# Side-chain chemistry of a minibinder against a phospholipase D-like protein

The site on this phospholipase D-like domain-containing protein, from an unclassified Picosynechococcus, posed a problem of mixed chemistry. Its hydrophobic patches lay among charged and polar side chains, so a binder had to cover nonpolar surface without leaving buried polar groups unpaired.

The target sequence was: MAKFLTTSGTSYHIEQIIIGAKTNIILLSPYLFLSRTLLERLQDAERRNIKIVVVYSQNKLRQAEIEVVRNFKNLDILYSPNLHAKCYFNEQEMIITSMNMYEFSEKNNREMGILINRQEDNQIYVDTCREVKSILAAAQRCDATGEPLASPPQTSEQNTVSQDNQVTETKAFCIRCRGDIPLNTHRPLCSKCYVAWVKFKNRKHPEKYCHQCGLEVKTSLVKPICKTCFAANKA

The starting design, a 72-residue minibinder with two helices, was: DEEEDAEDEEELAYLRLARRQNRARMAAGVGDPALDVFQGILIDAEILNVMQRLDRRARARGGKPKHHRLLQ

Predicted starting complex, target first:
Amino acid sequence: MAKFLTTSGTSYHIEQIIIGAKTNIILLSPYLFLSRTLLERLQDAERRNIKIVVVYSQNKLRQAEIEVVRNFKNLDILYSPNLHAKCYFNEQEMIITSMNMYEFSEKNNREMGILINRQEDNQIYVDTCREVKSILAAAQRCDATGEPLASPPQTSEQNTVSQDNQVTETKAFCIRCRGDIPLNTHRPLCSKCYVAWVKFKNRKHPEKYCHQCGLEVKTSLVKPICKTCFAANKA
Amino acid sequence: DEEEDAEDEEELAYLRLARRQNRARMAAGVGDPALDVFQGILIDAEILNVMQRLDRRARARGGKPKHHRLLQ
Repeated sequence: MAKFLTTSGTSYHIEQIIIGAKTNIILLSPYLFLSRTLLERLQDAERRNIKIVVVYSQNKLRQAEIEVVRNFKNLDILYSPNLHAKCYFNEQEMIITSMNMYEFSEKNNREMGILINRQEDNQIYVDTCREVKSILAAAQRCDATGEPLASPPQTSEQNTVSQDNQVTETKAFCIRCRGDIPLNTHRPLCSKCYVAWVKFKNRKHPEKYCHQCGLEVKTSLVKPICKTCFAANKA
Repeated sequence: DEEEDAEDEEELAYLRLARRQNRARMAAGVGDPALDVFQGILIDAEILNVMQRLDRRARARGGKPKHHRLLQ
């Protein structure tokens, strides 16, 4: 079940979220300070082909940090001017805490955190992830100088959900081995082939099969279905 | 340049399809809801990242960024 964390426990487990990630890391913090230790952990995660998303709000990245971040292949940085939440998670564990990135908070502040396990604390994990999606929907894009674009958030309803019901239960194919997997164009490789795929570190690496129909055709993680199936989904 | 923009626009189209499938799966209630919502976060972040690349290249050419809304 959820575990209470002190200041040092929170700092330790933020690092463990990064170290222990198998597929993805999501970091929400109003302040983004890229300490040496944090950068080293993120660089290690990149070498393991872990996708990293960072959302921040309070300050622009310093020029030195921008240069380091540009060298990451698997790092997305998103600006949200209204973000005040501090939440760090991967596909298995999540921390909700008072602590910003650990460099400054640990020295001078008393902090608390809650360590959440996706399986044991499922409702909390799901509810927090839904809030994160809402935060991302409000996120703004930055211009080339790092300044946010002044656009109001989109408030449209999800009025297209019902027509895609069959997609979630439809059989599909691994784009590498043609093995049976659920239809999901964001996850078009079976678990075994995914482990092999990470060795290439290239989302455009050529694969052999259409995820949707199984036809032998050149595909990739970025384009996992053939032109015919793609056109049929637009109809 | 123009080829990179075309590639990113095509990537956006595929990501929007994936987002539609993810939303349908969550609405139908099949599978593990925590993994489905987590995947939705990743798809949304990838869409925003591709939009950032398009905006950056447009500004580097002295133009205005083309708006792409996350929820479309």

All structures and outcomes here were predicted, with no affinity measurements behind them. Each candidate was compared with the working design, meaning the best one up to that point.

## 1. I43V

Shortening I43 to valine in the binder's second helix left the score essentially unchanged. Both side chains rested against target H186, which suggested that this contact did not need the extra carbon. The starting design remained the working design.

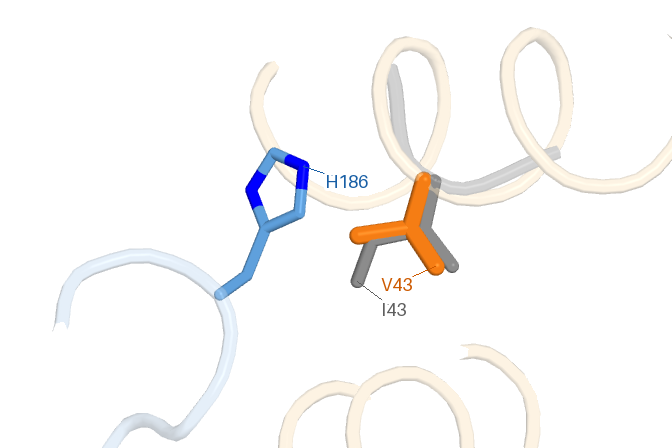
The I43V edit is shown with target H186, with the old side chain in gray, the new one in orange and the target in blue. In every panel, a dashed line is a polar contact in that particular model; the discussion ignores those that don't recur across predictions.

## 2. A28E

The A28E candidate, edited in the first helix, was level with the working design and was set aside. Neither alanine nor glutamate made a lasting contact with the target, so the added charge apparently found no partner.

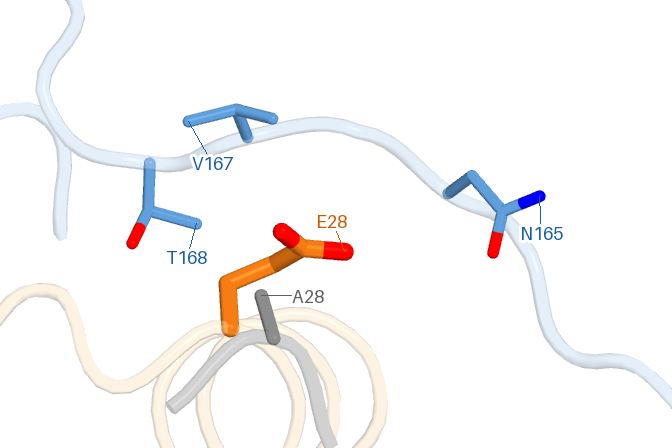
The A28E edit is shown with target N165, V167 and T168.

## 3. N49R

N49R, in the second helix, made no appreciable difference to the score and was not kept. Asparagine had hydrogen-bonded to target D76. Arginine formed a salt bridge with that residue but also brought positive charge close to target K51 and R203, so attraction and repulsion may have cancelled.

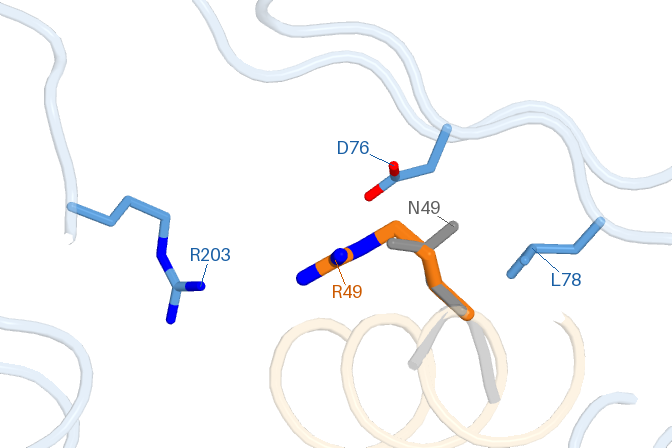
The N49R edit is shown with target D76, L78 and R203.

## 4. E46Y

With E46Y in the second helix, the candidate was inferior by the score. Glutamate had made a hydrogen bond to target H186 and a salt bridge to target R203. Tyrosine lay against both, and against target K51, but preserved neither polar interaction, and the binder shifted on the target. Aromatic bulk was probably a poor substitute for a carboxylate in these basic surroundings. The binder kept E46.

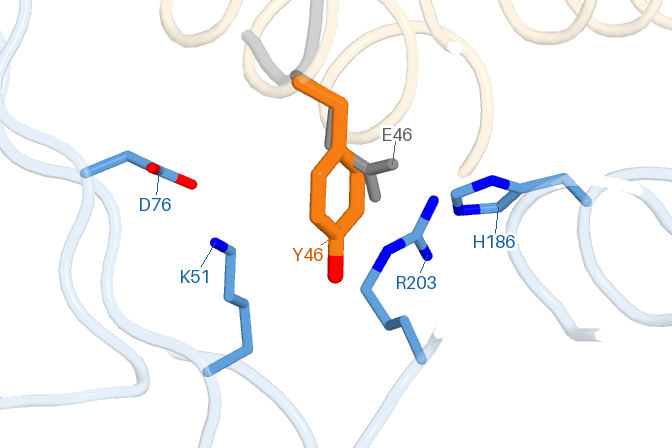
The E46Y edit is shown with target K51, D76, H186 and R203.

## 5. N49Q

N49Q scored on a par with the working design. The longer amide reproduced asparagine's hydrogen bond and close contact with target D76. Together with N49R, this suggested that several hydrogen-bond donors could serve here about equally, and asparagine stayed.

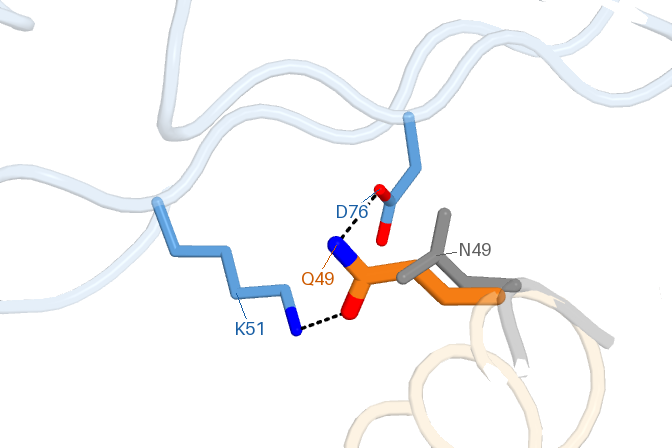
The N49Q edit is shown with target K51 and D76.

## 6. R25Q

Replacing R25 with glutamine in the first helix was neutral by the score and was not carried forward. Arginine had only grazed target L183, and glutamine had no consistent partner, so there seemed little to lose. Elsewhere, binder R19 came near target K133 and binder R56 near target R70, but these like-charge approaches brought no evident net penalty.

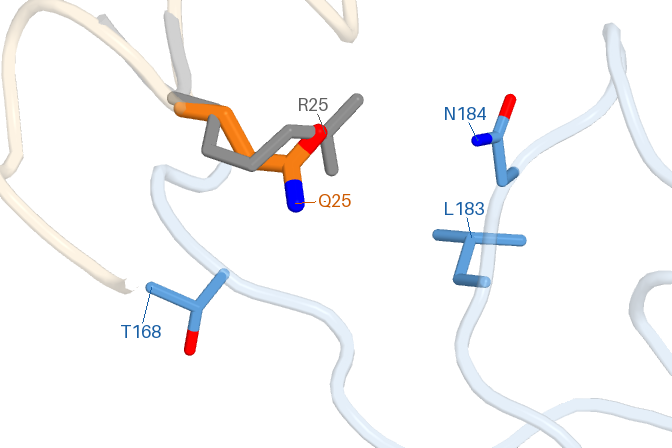
The R25Q edit is shown with target T168, L183 and N184.

## 7. E10D

E10D, also in the first helix, gave a comparable score, and the working design stood. Aspartate retained both the packing and the salt bridge that glutamate had made with target K223. The flexible lysine could presumably accommodate either length of acid.

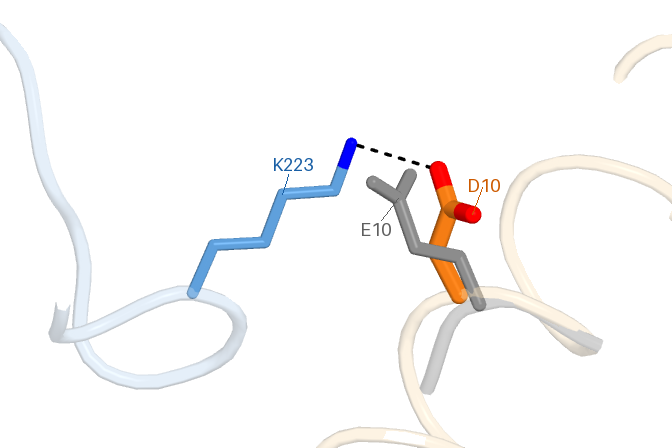
The E10D edit is shown with target K223.

## 8. F38Q

The F38Q candidate, edited in the second helix, was neither superior nor inferior by the score. Phenylalanine had nestled among target N24, I26, F89, N90 and E91. Glutamine gave up the hydrophobic contacts with I26 and F89, but hydrogen-bonded to target N24, Y125 and the backbone of N90. These bonds may have compensated for the lost packing in a partly polar pocket. Phenylalanine was retained.

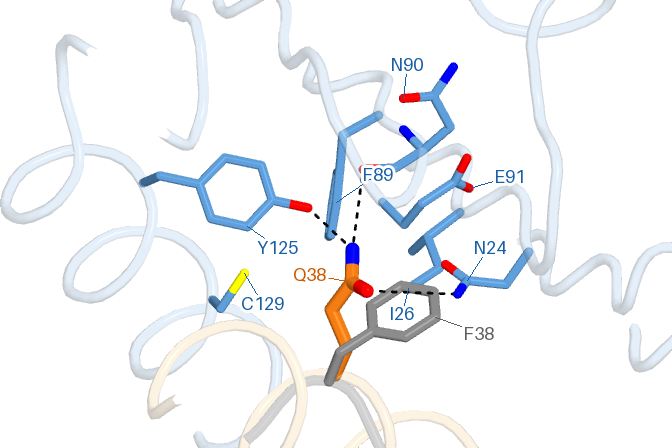
The F38Q edit is shown with target N24, I26, F89, N90, E91, Y125 and C129.

## 9. V37I

Enlarging V37 to isoleucine in the second helix left the score about where it was, and the edit was dropped. Valine had touched V126, C129 and R130 on a target helix. Isoleucine kept the latter two and exchanged V126 for target K133, moving the contact along that helix without evident benefit.

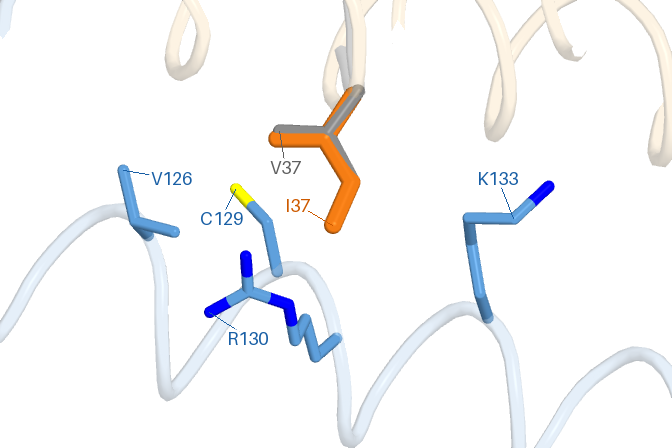
The V37I edit is shown with target V126, C129, R130 and K133.

## 10. V37E

V37E was superior by the score, and this candidate became the working design. Glutamate preserved valine's contacts with target V126, C129 and R130 while adding salt bridges to R130 and K133. Since isoleucine had also reached K133 without helping, complementary charge was a likelier explanation than size.

Other contacts changed too. Binder D32 gained a hydrogen bond to target N122 and binder F38 met target Y125, while binder D44 lost its salt bridge to target K133.

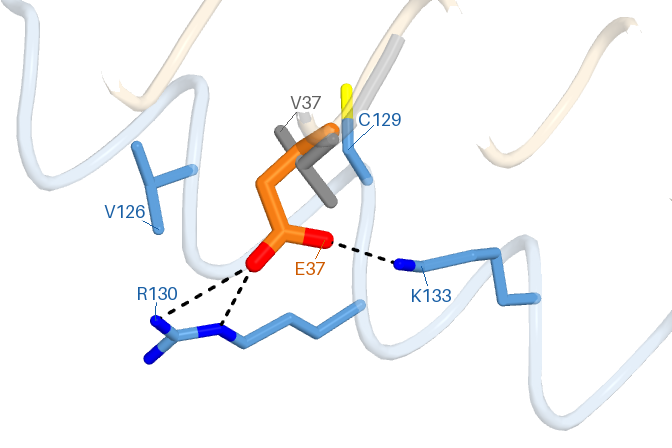
The V37E edit is shown with target V126, C129, R130 and K133.

## 11. L70R

Added to V37E, the L70R edit in the binder's tail produced an equivalent score and was not adopted. Leucine had lain against target L136, A137 and Q140, whereas arginine merely brushed target Q154. Losing that packing at no clear cost suggested that it had contributed little.

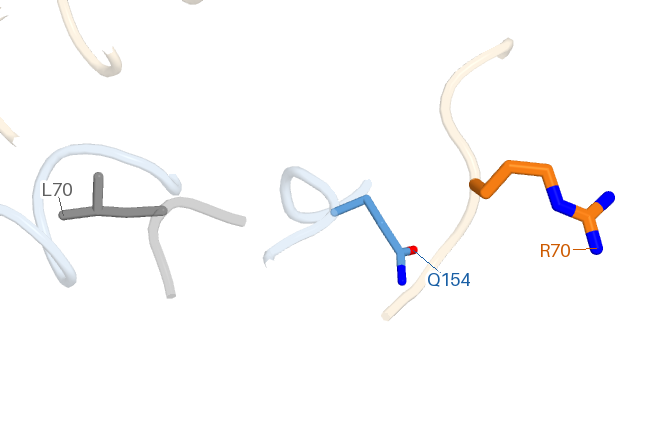
The L70R edit is shown with target Q154, with the old binder superimposed on the new pose.

## 12. Q52Y

Q52Y, in the second helix, roughly tied with the working design. Glutamine's hydrogen bond to the backbone of target C142 gave way to tyrosine contacts with target C142, D143 and L149. This looked like an even exchange of a polar bond for surface coverage, and glutamine stayed.

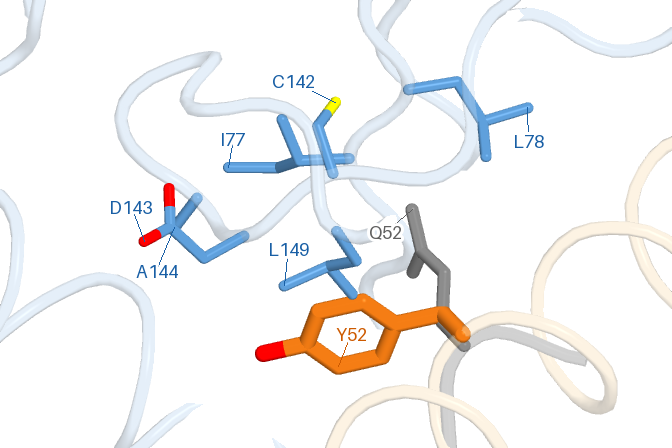
The Q52Y edit is shown with target I77, L78, C142, D143, A144 and L149.

## 13. R59V

R59V, late in the second helix, proved superior by the score and was carried forward with V37E. Arginine had formed a salt bridge with target D143 and a hydrogen bond to the backbone of target P148. Valine made only glancing contact with target L149, so the local contacts did not explain the gain.

Farther away, binder V30, Q39 and L42 gained contacts with target E169, R187 and H186, respectively. Binder R20 lost its hydrogen bond to the backbone of target N233, and binder L48 parted from target Q140. Removing the arginine may have let the wider interface settle differently.

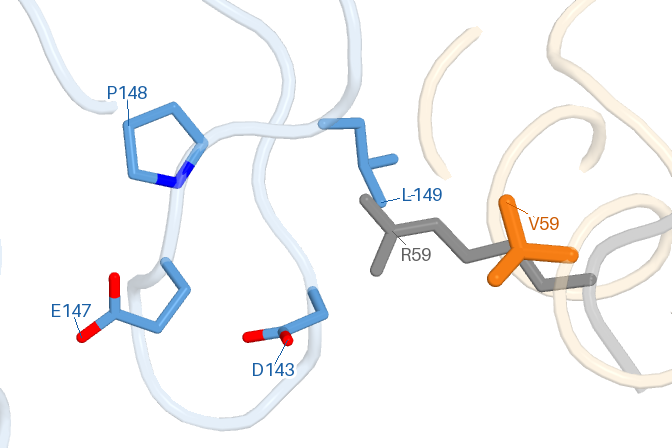
The R59V edit is shown with target D143, E147, P148 and L149.

## 14. D44E

Lengthening D44 to glutamate in the second helix gave a candidate that was superior by the score. Aspartate had been only marginally in contact with target K133 and L136. Glutamate settled against target L136 and A137 and hydrogen-bonded to target Q140 through both side chain and backbone. With the charge unchanged, the extra reach plausibly mattered.

The pose also moved, so the benefit may not have been wholly local. Binder R19 and I47 engaged target Q140, and binder E11 met target V222. Binder V30, D32 and L35 lost their respective contacts with target E169, N122 and R118. D44E joined the working design.

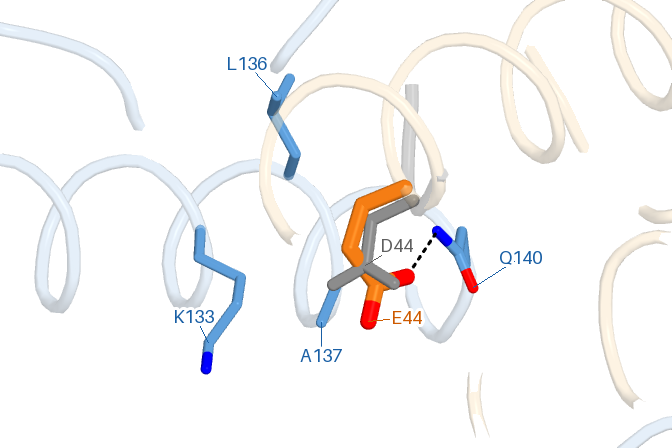
The D44E edit is shown with target K133, L136, A137 and Q140.

## 15. H67Y

H67Y, in the tail, scored much like the working design and was left out. Histidine had skimmed target Q140, L149 and P153, and tyrosine had similarly faint contact with target C142. Neither ring appeared to anchor the tail.

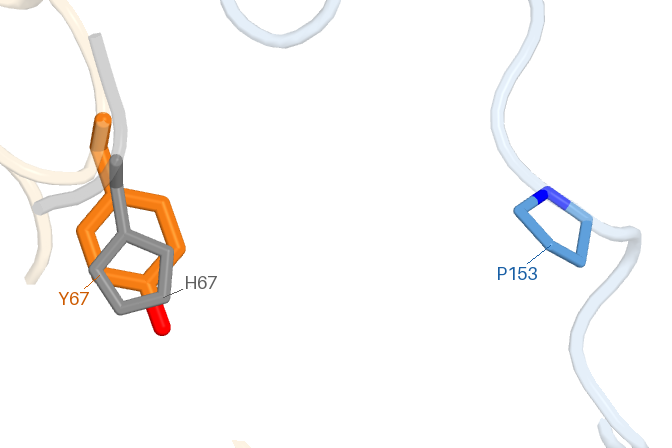
The H67Y edit is shown with target P153.

## The final design and what the predictions favored

The best design overall carried V37E/D44E/R59V. It was far superior to the starting design by the score, and its interface was predicted with confidence.

Its sequence was: DEEEDAEDEEELAYLRLARRQNRARMAAGVGDPALDEFQGILIEAEILNVMQRLDRRAVARGGKPKHHRLLQ

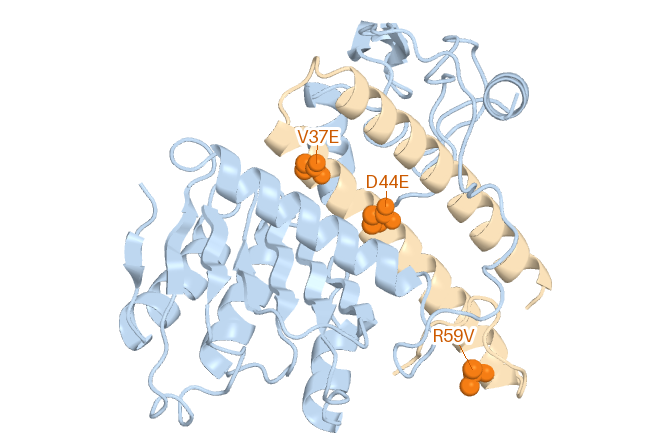
The whole final complex is shown with the target in pale blue, the binder in pale orange and the V37E/D44E/R59V side chains as orange spheres.

In the final model, the binder's second helix carried much of the interface. Its F38, I41, A45 and L48 covered target surface that included I26, F89, V132, V53 and L78. From the first helix, binder A13, Y14 and L17 gathered around target F230, while binder Q21 and Q39 hydrogen-bonded to the target loop from N184 to H186. Of these binder positions, only 38 was varied, and it tolerated glutamine; the importance of the others was inferred from structure alone.

The predictions favored glutamate at three binder positions: 37, facing target R130 and K133; 44, reaching target Q140; and 46, pairing with target H186 and R203. They also favored valine over arginine at binder position 59, for reasons that remained unclear. Either acid served at position 10, and either amide or arginine at 49, while the edits at the loosely engaged positions 25, 28 and 67 offered nothing. The predictions argued against trading the acid at 46 for tyrosine, and against assuming that a salt bridge would help regardless of its surroundings.